# Designing a minibinder against a SnoaL-like protein

The target is a SnoaL-like domain-containing protein from Burkholderiaceae.

Target sequence: MKNMLGETQTIDVRTRLACEHTVVSFMAHFDQREFDAMEAYLDPDGTWLRADGAVDGIAGLRELAKAMPADIRVRHVLSNFRMTRRDASHVTVRSYVTVYREQSNCDTSPACFSAPHLVGRYTDELVLTDGAWRITHKSVIRDFVRD

Starting binder sequence: GEEEELSEEEREEIAEKMLEALKSGEQPKFNFAEALEKLLELPKETPIKLLALLAKMKKDGEEMTAFRRVQYKYLARIAKEYGFKVENGEVVKQ

Backbone model:
């Protein structure tokens, strides 16, 4: 049951920071190809509806990791966090995501780009398990896509 | 931009698009997550109907693609909150 006065405004600072840490760290690890480290932020049966595919649990995450092209550089820039606490152990995190994705075969750093690959909205459902916030469901709504 | 309640026709159209996507087994080009959010904000036969389709497809031996499995797990969690569960390929009240 949601509180009319602001689910995000009444969440204590420690919970807000911990939930933000989970969603940010999950994407930062993905972007840095630290796929094993991502597992700490996903519930073992957690699900991720990506713009380009669906990930079913830790097994699905490992399949995604094996399939990631070696010549792709990707960055998920998260912003505009808004949070709703559903109860003591469940938080919904909503954010904007700006995705940069480019082929990066050249040795030069940085990669060239002209526009974001995707701009959209994430919804992350989190559960508190054994003192850690983990993603149970992550989904994206695509608002802008590059041709 | 105001809080517009979806008409019955609009709800049915959204639900049919989602059913077609699940029947295809492939992630659609439209925002499936947004469509689902719109339907979850209303009194709710549609999430149960979507779960029932997936449960029957699974029981009938249809391929559970990653898209179908992700939606199954998410919809099953939603259904549990409404007091429903899947048994023998059917959605039943607990």

All structures here are predicted, and every outcome reflects a computed assessment of the interface rather than a measurement.

## The loop before helix 2, and helix 4

The first mutant, N31D, scores far below the starting design. The binder's loop residue N31 packs against target I141 and R142 and hydrogen-bonds to R142, including its backbone. With aspartate, no reliable complex is predicted. The shape is similar, but aspartate lacks the amide's hydrogen-bond donor, which this site may need.

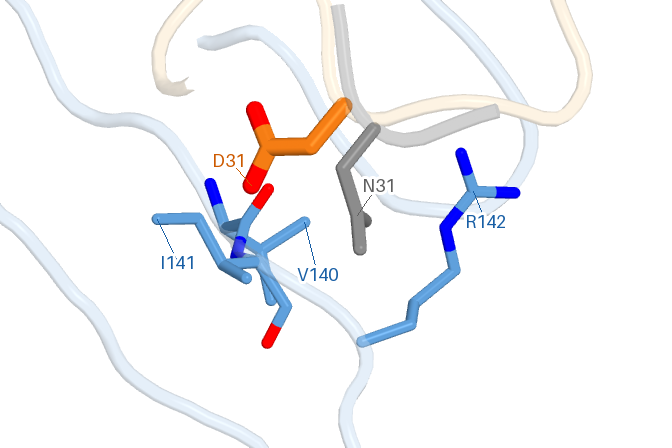
N31D laid onto the earlier pose near target V140, I141 and R142, with the old side chain gray, the new one orange and target residues blue. The close-ups each come from a single predicted structure, whose polar contacts are dashed; the text counts only contacts that most of the models share.

Y74K, in binder helix 4, also lands far below the start. The tyrosine ring rests against target H137, whereas the lysine mutant has no dependable placement. A flexible, charged chain is probably a poor substitute for that flat surface.

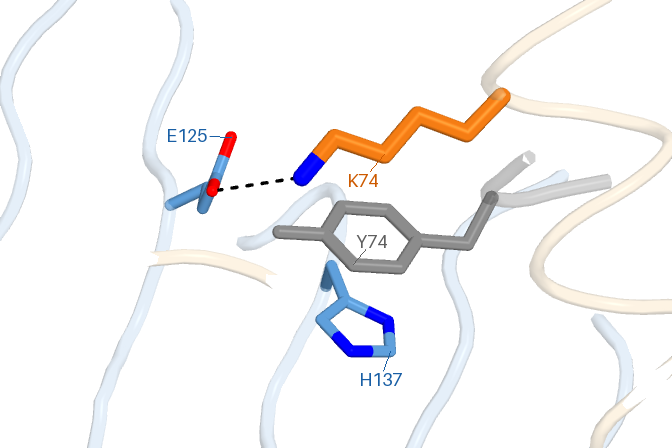
Y74K with target E125 and H137.

Next door, K73R scores far below the start. Binder K73 forms salt bridges with target D45 and D56 and packs on T47. Arginine keeps the charge, yet the predicted binding mode becomes uncertain, suggesting that the size or shape of the charged group matters.

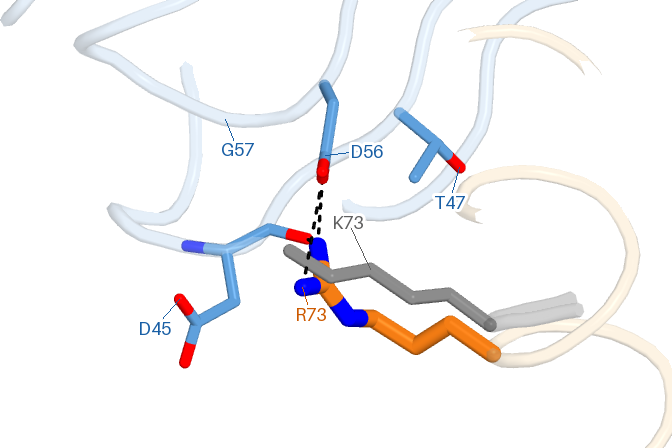
K73R with target D45, T47, D56 and G57.

K73N likewise falls far below the start, with no trustworthy pose. Asparagine is short and neutral, so it cannot reproduce lysine's salt bridges to the target's aspartates.

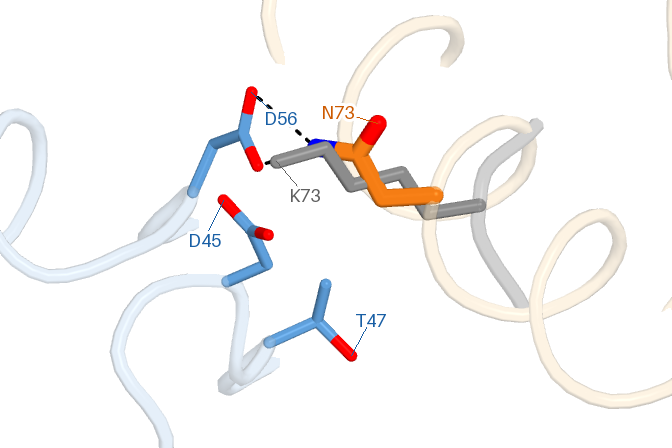
K73N with target D45, T47 and D56.

Q27V scores above the start and becomes the best design so far. In the binder's loop, glutamine packs on target L49 and G53 and hydrogen-bonds to the R50 backbone. Valine gives up that bond but keeps the packing, and binder F32 now meets L49 too. This patch seems to reward nonpolar contact more than the hydrogen bond.

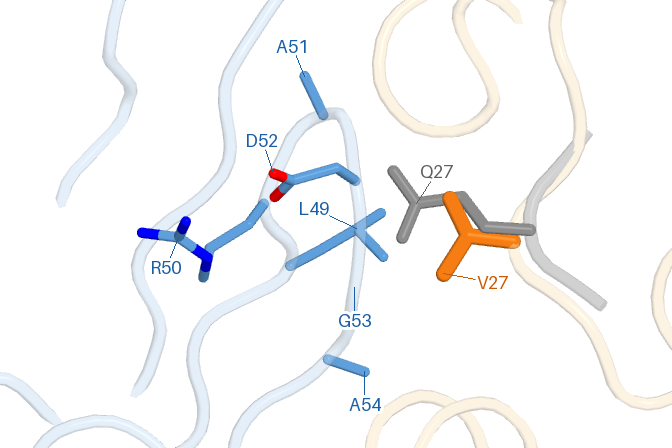
Q27V beside the target stretch from L49 to A54.

Y74H comes in above the Q27V design and is carried forward. Histidine packs on target H137 as tyrosine does, while binder R77 gains hydrogen bonds to target T47 and the D45 backbone. The smaller ring may let this part of helix 4 settle more closely.

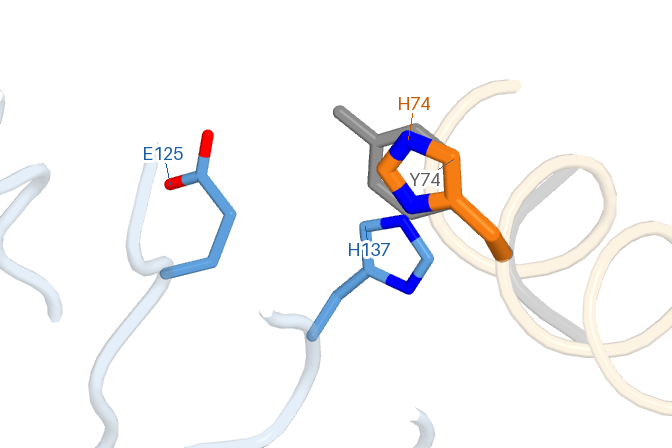
Y74H with target E125 and H137.

## The periphery and helix 2

P43N/E81T scores above the best design so far, and both replacements are kept. Binder loop position 43 has no consistent target contact before or after, and threonine in helix 4 loses the salt bridge from E81 to target R86. These contacts do not explain the gain, and neither replacement can be credited separately.

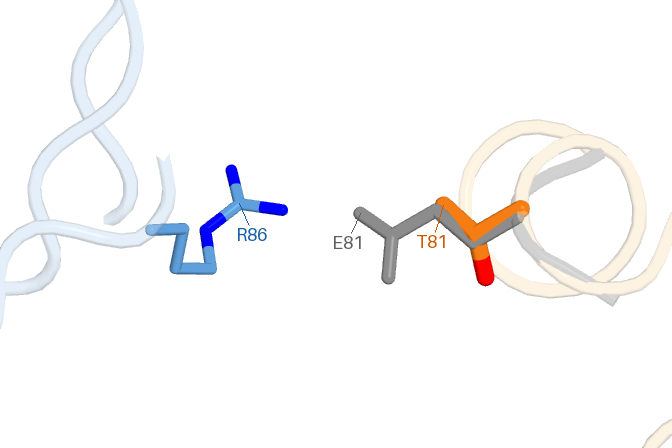
E81T with target R86.

With F30H/E37R, the design drops far below the best so far. Binder F30 hydrogen-bonds through its backbone to target R142, while histidine only grazes I141. In helix 2, E37 pairs with target R94. Arginine instead pairs with target E125 and lies against the like-charged R86. Binder V27 also loses target L49, and binder E34 its salt bridge to target R121. Charge reversal is a plausible cause, though the two replacements are confounded.

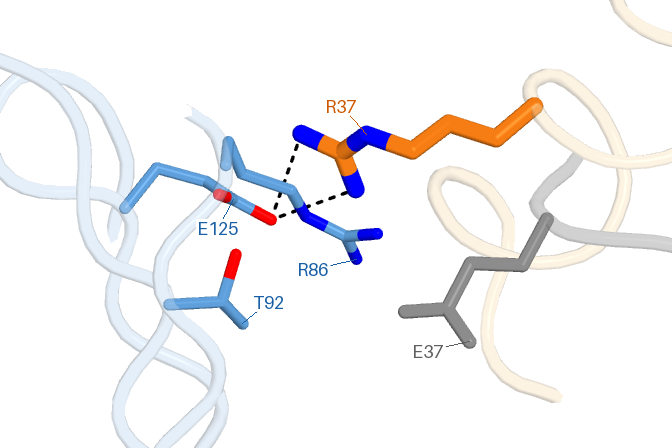
E37R with target R86, T92 and E125, the old binder laid onto the new pose.

## Helix 4 and the loops

R69H/K73R scores far below the best design so far. In helix 4, histidine still packs on target D56 but trades R69's salt bridge for a hydrogen bond. R73 retains the salt bridges to target D45 and D56 and adds a bond to the D45 backbone. Farther away, however, binder F30 and N31 lose contacts with target R142. A replacement can look comfortable locally while another part of the interface loosens.

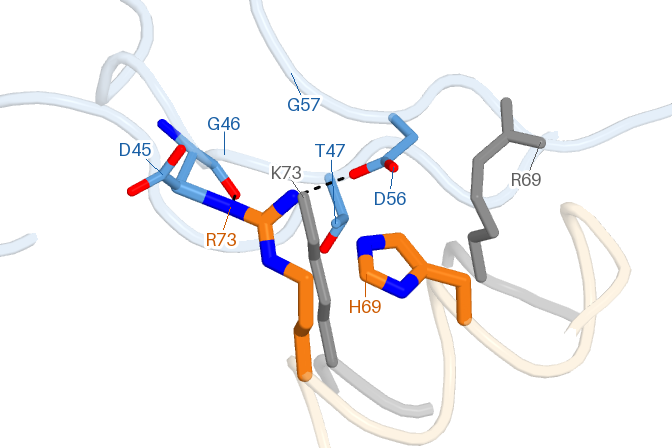
R69H/K73R with target D45, G46, T47, D56 and G57.

E63K scores about level with the best design so far and is not kept. Neither side chain at this binder loop position contacts the target consistently, which likely explains why reversing the charge matters so little.

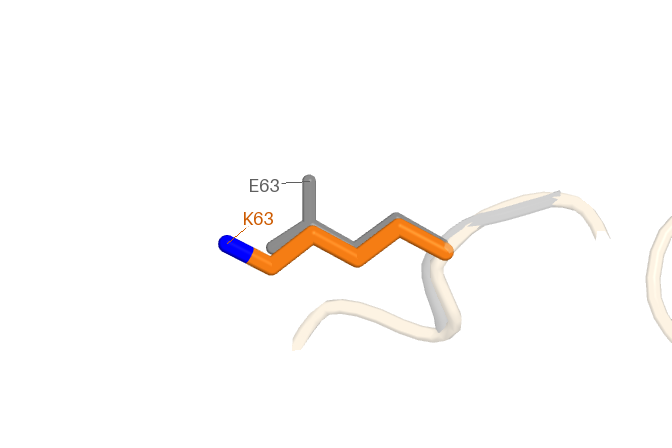
E63K, with no target residue close enough to be drawn.

F30N/K73R comes out below the best design so far. R73 again bridges target D45 and D56, but N30 merely brushes target R142 without the backbone hydrogen bond, and binder N31 stops packing on R142. The blame cannot be divided, although K73R on its own is unfavorable in the starting design.

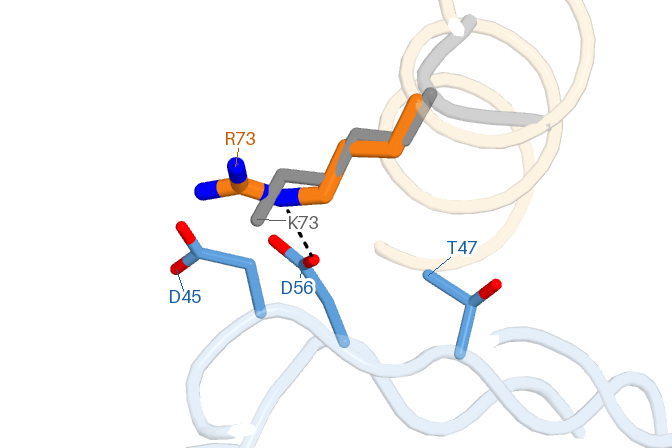
K73R with target D45, T47 and D56.

For K29R/E34A, the score is essentially unchanged, so the best design so far stands. The binder's loop position 29 bonds to target R142 through its backbone, which arginine preserves. In helix 2, alanine still packs on target I141 but loses E34's salt bridge to R121. That bridge appears dispensable, at least alongside K29R.

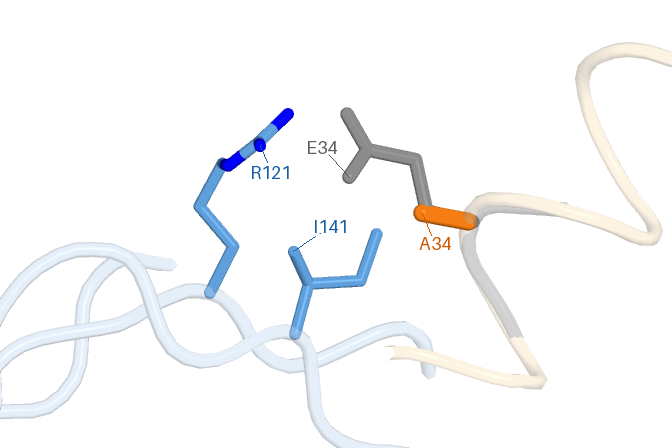
E34A with target R121 and I141.

A66M/R77G scores far below the best design so far. In helix 4, the small A66 sits against target A54, while R77 packs on target T136 and hydrogen-bonds to T47 and the backbones of D45 and T136. The mutant yields no reliable pose. Methionine may crowd A54, while glycine removes the arginine side chain and may destabilize the helix. Either could be responsible.

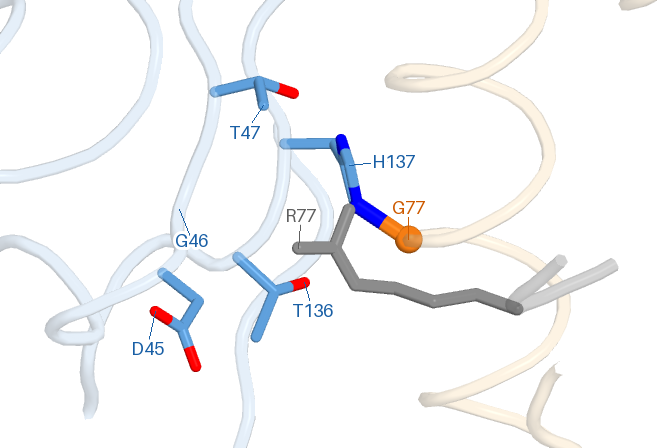
R77G with target D45, G46, T47, T136 and H137.

F30S scores on a par with the best design so far and is not adopted. Serine keeps the backbone hydrogen bond to target R142, so the aromatic ring appears unnecessary. The earlier histidine and asparagine mutants lose this bond, but each carries another replacement.

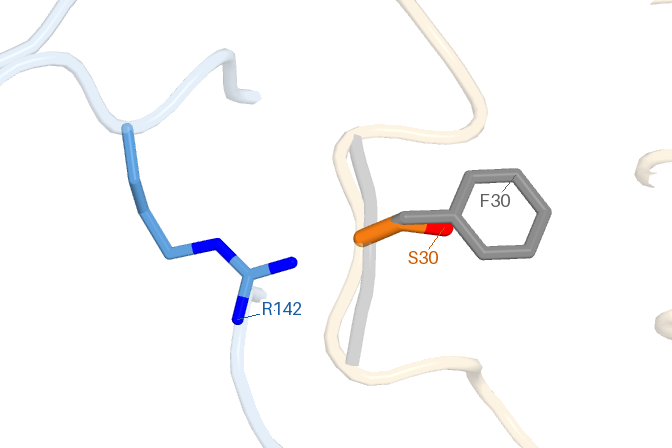
F30S with target R142.

## Beside target H137 and R94

H74R falls far below the best design so far. Binder H74 packs on target H137, whereas arginine leaves the complex without a dependable pose. Tyrosine works here, histidine scores above it, and both lysine and arginine fare badly, suggesting a preference for a compact ring over a long positive chain.

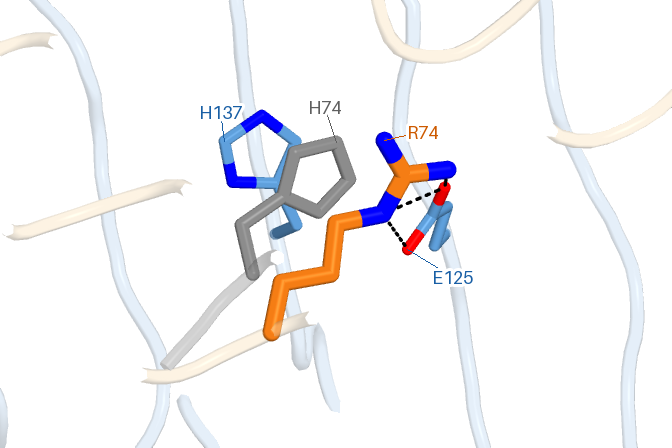
H74R with target E125 and H137.

E37L scores far below the best design so far. Leucine cannot keep the salt bridge to target R94 and packs on target E125 as the binder shifts. Binder E34 takes over R94, and binder N31 gains a hydrogen bond to target S139. Meanwhile, binder V27 leaves target G53, and binder K29 and F30 lose their backbone bonds to target R142. Together with the E37R-containing mutant, this suggests that glutamate here helps hold the binder in register.

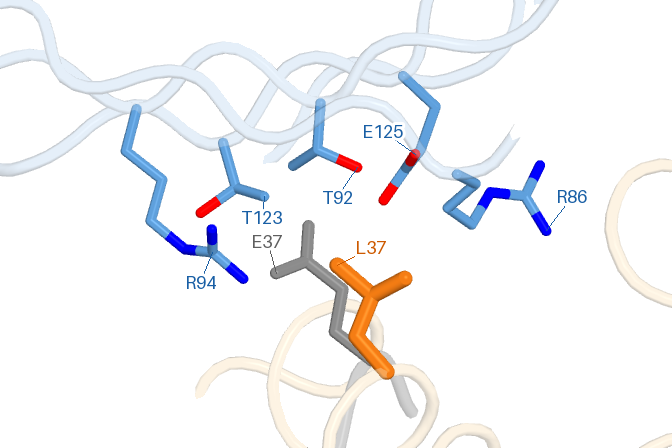
E37L with target R86, T92, R94, T123 and E125, the old binder laid onto the new pose.

## What the target wants from a binder

The overall best design carries Q27V/P43N/Y74H/E81T. It scores far above the start, and its interface is predicted with confidence.

Final binder sequence: GEEEELSEEEREEIAEKMLEALKSGEVPKFNFAEALEKLLELNKETPIKLLALLAKMKKDGEEMTAFRRVQYKHLARIAKTYGFKVENGEVVKQ

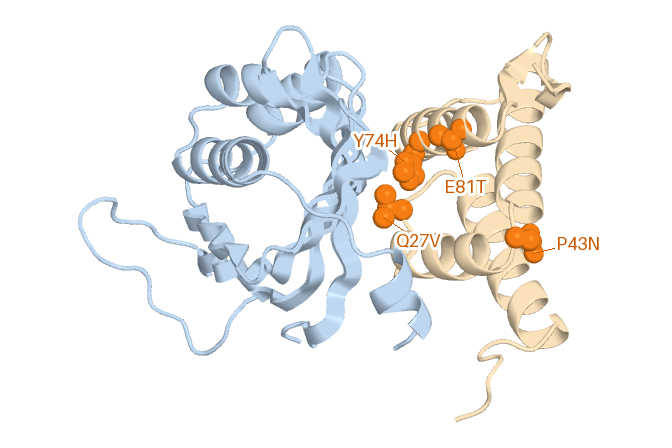
The final complex, with the target pale blue, the binder pale orange and side chains that differ from the start shown as orange spheres.

Around the binder's loop, the predictions favor a small nonpolar residue at 27, joining binder F32 and F67 against target L49. They also favor asparagine at 31 and intact backbone bonds from positions 29 and 30 to target R142. In helix 2, they favor glutamate at 37 opposite target R94.

On helix 4, they favor lysine at 73 between target D45 and D56, and a ring at 74 against target H137, preferably histidine. Binder A66, R69, V70 and R77 complete this face and are sensible to retain, although none is tested alone. E63K, F30S and K29R/E34A are tolerated.

The predictions argue against aspartate at 31, leucine or probably arginine at 37, arginine or asparagine at 73, and long positive side chains at 74.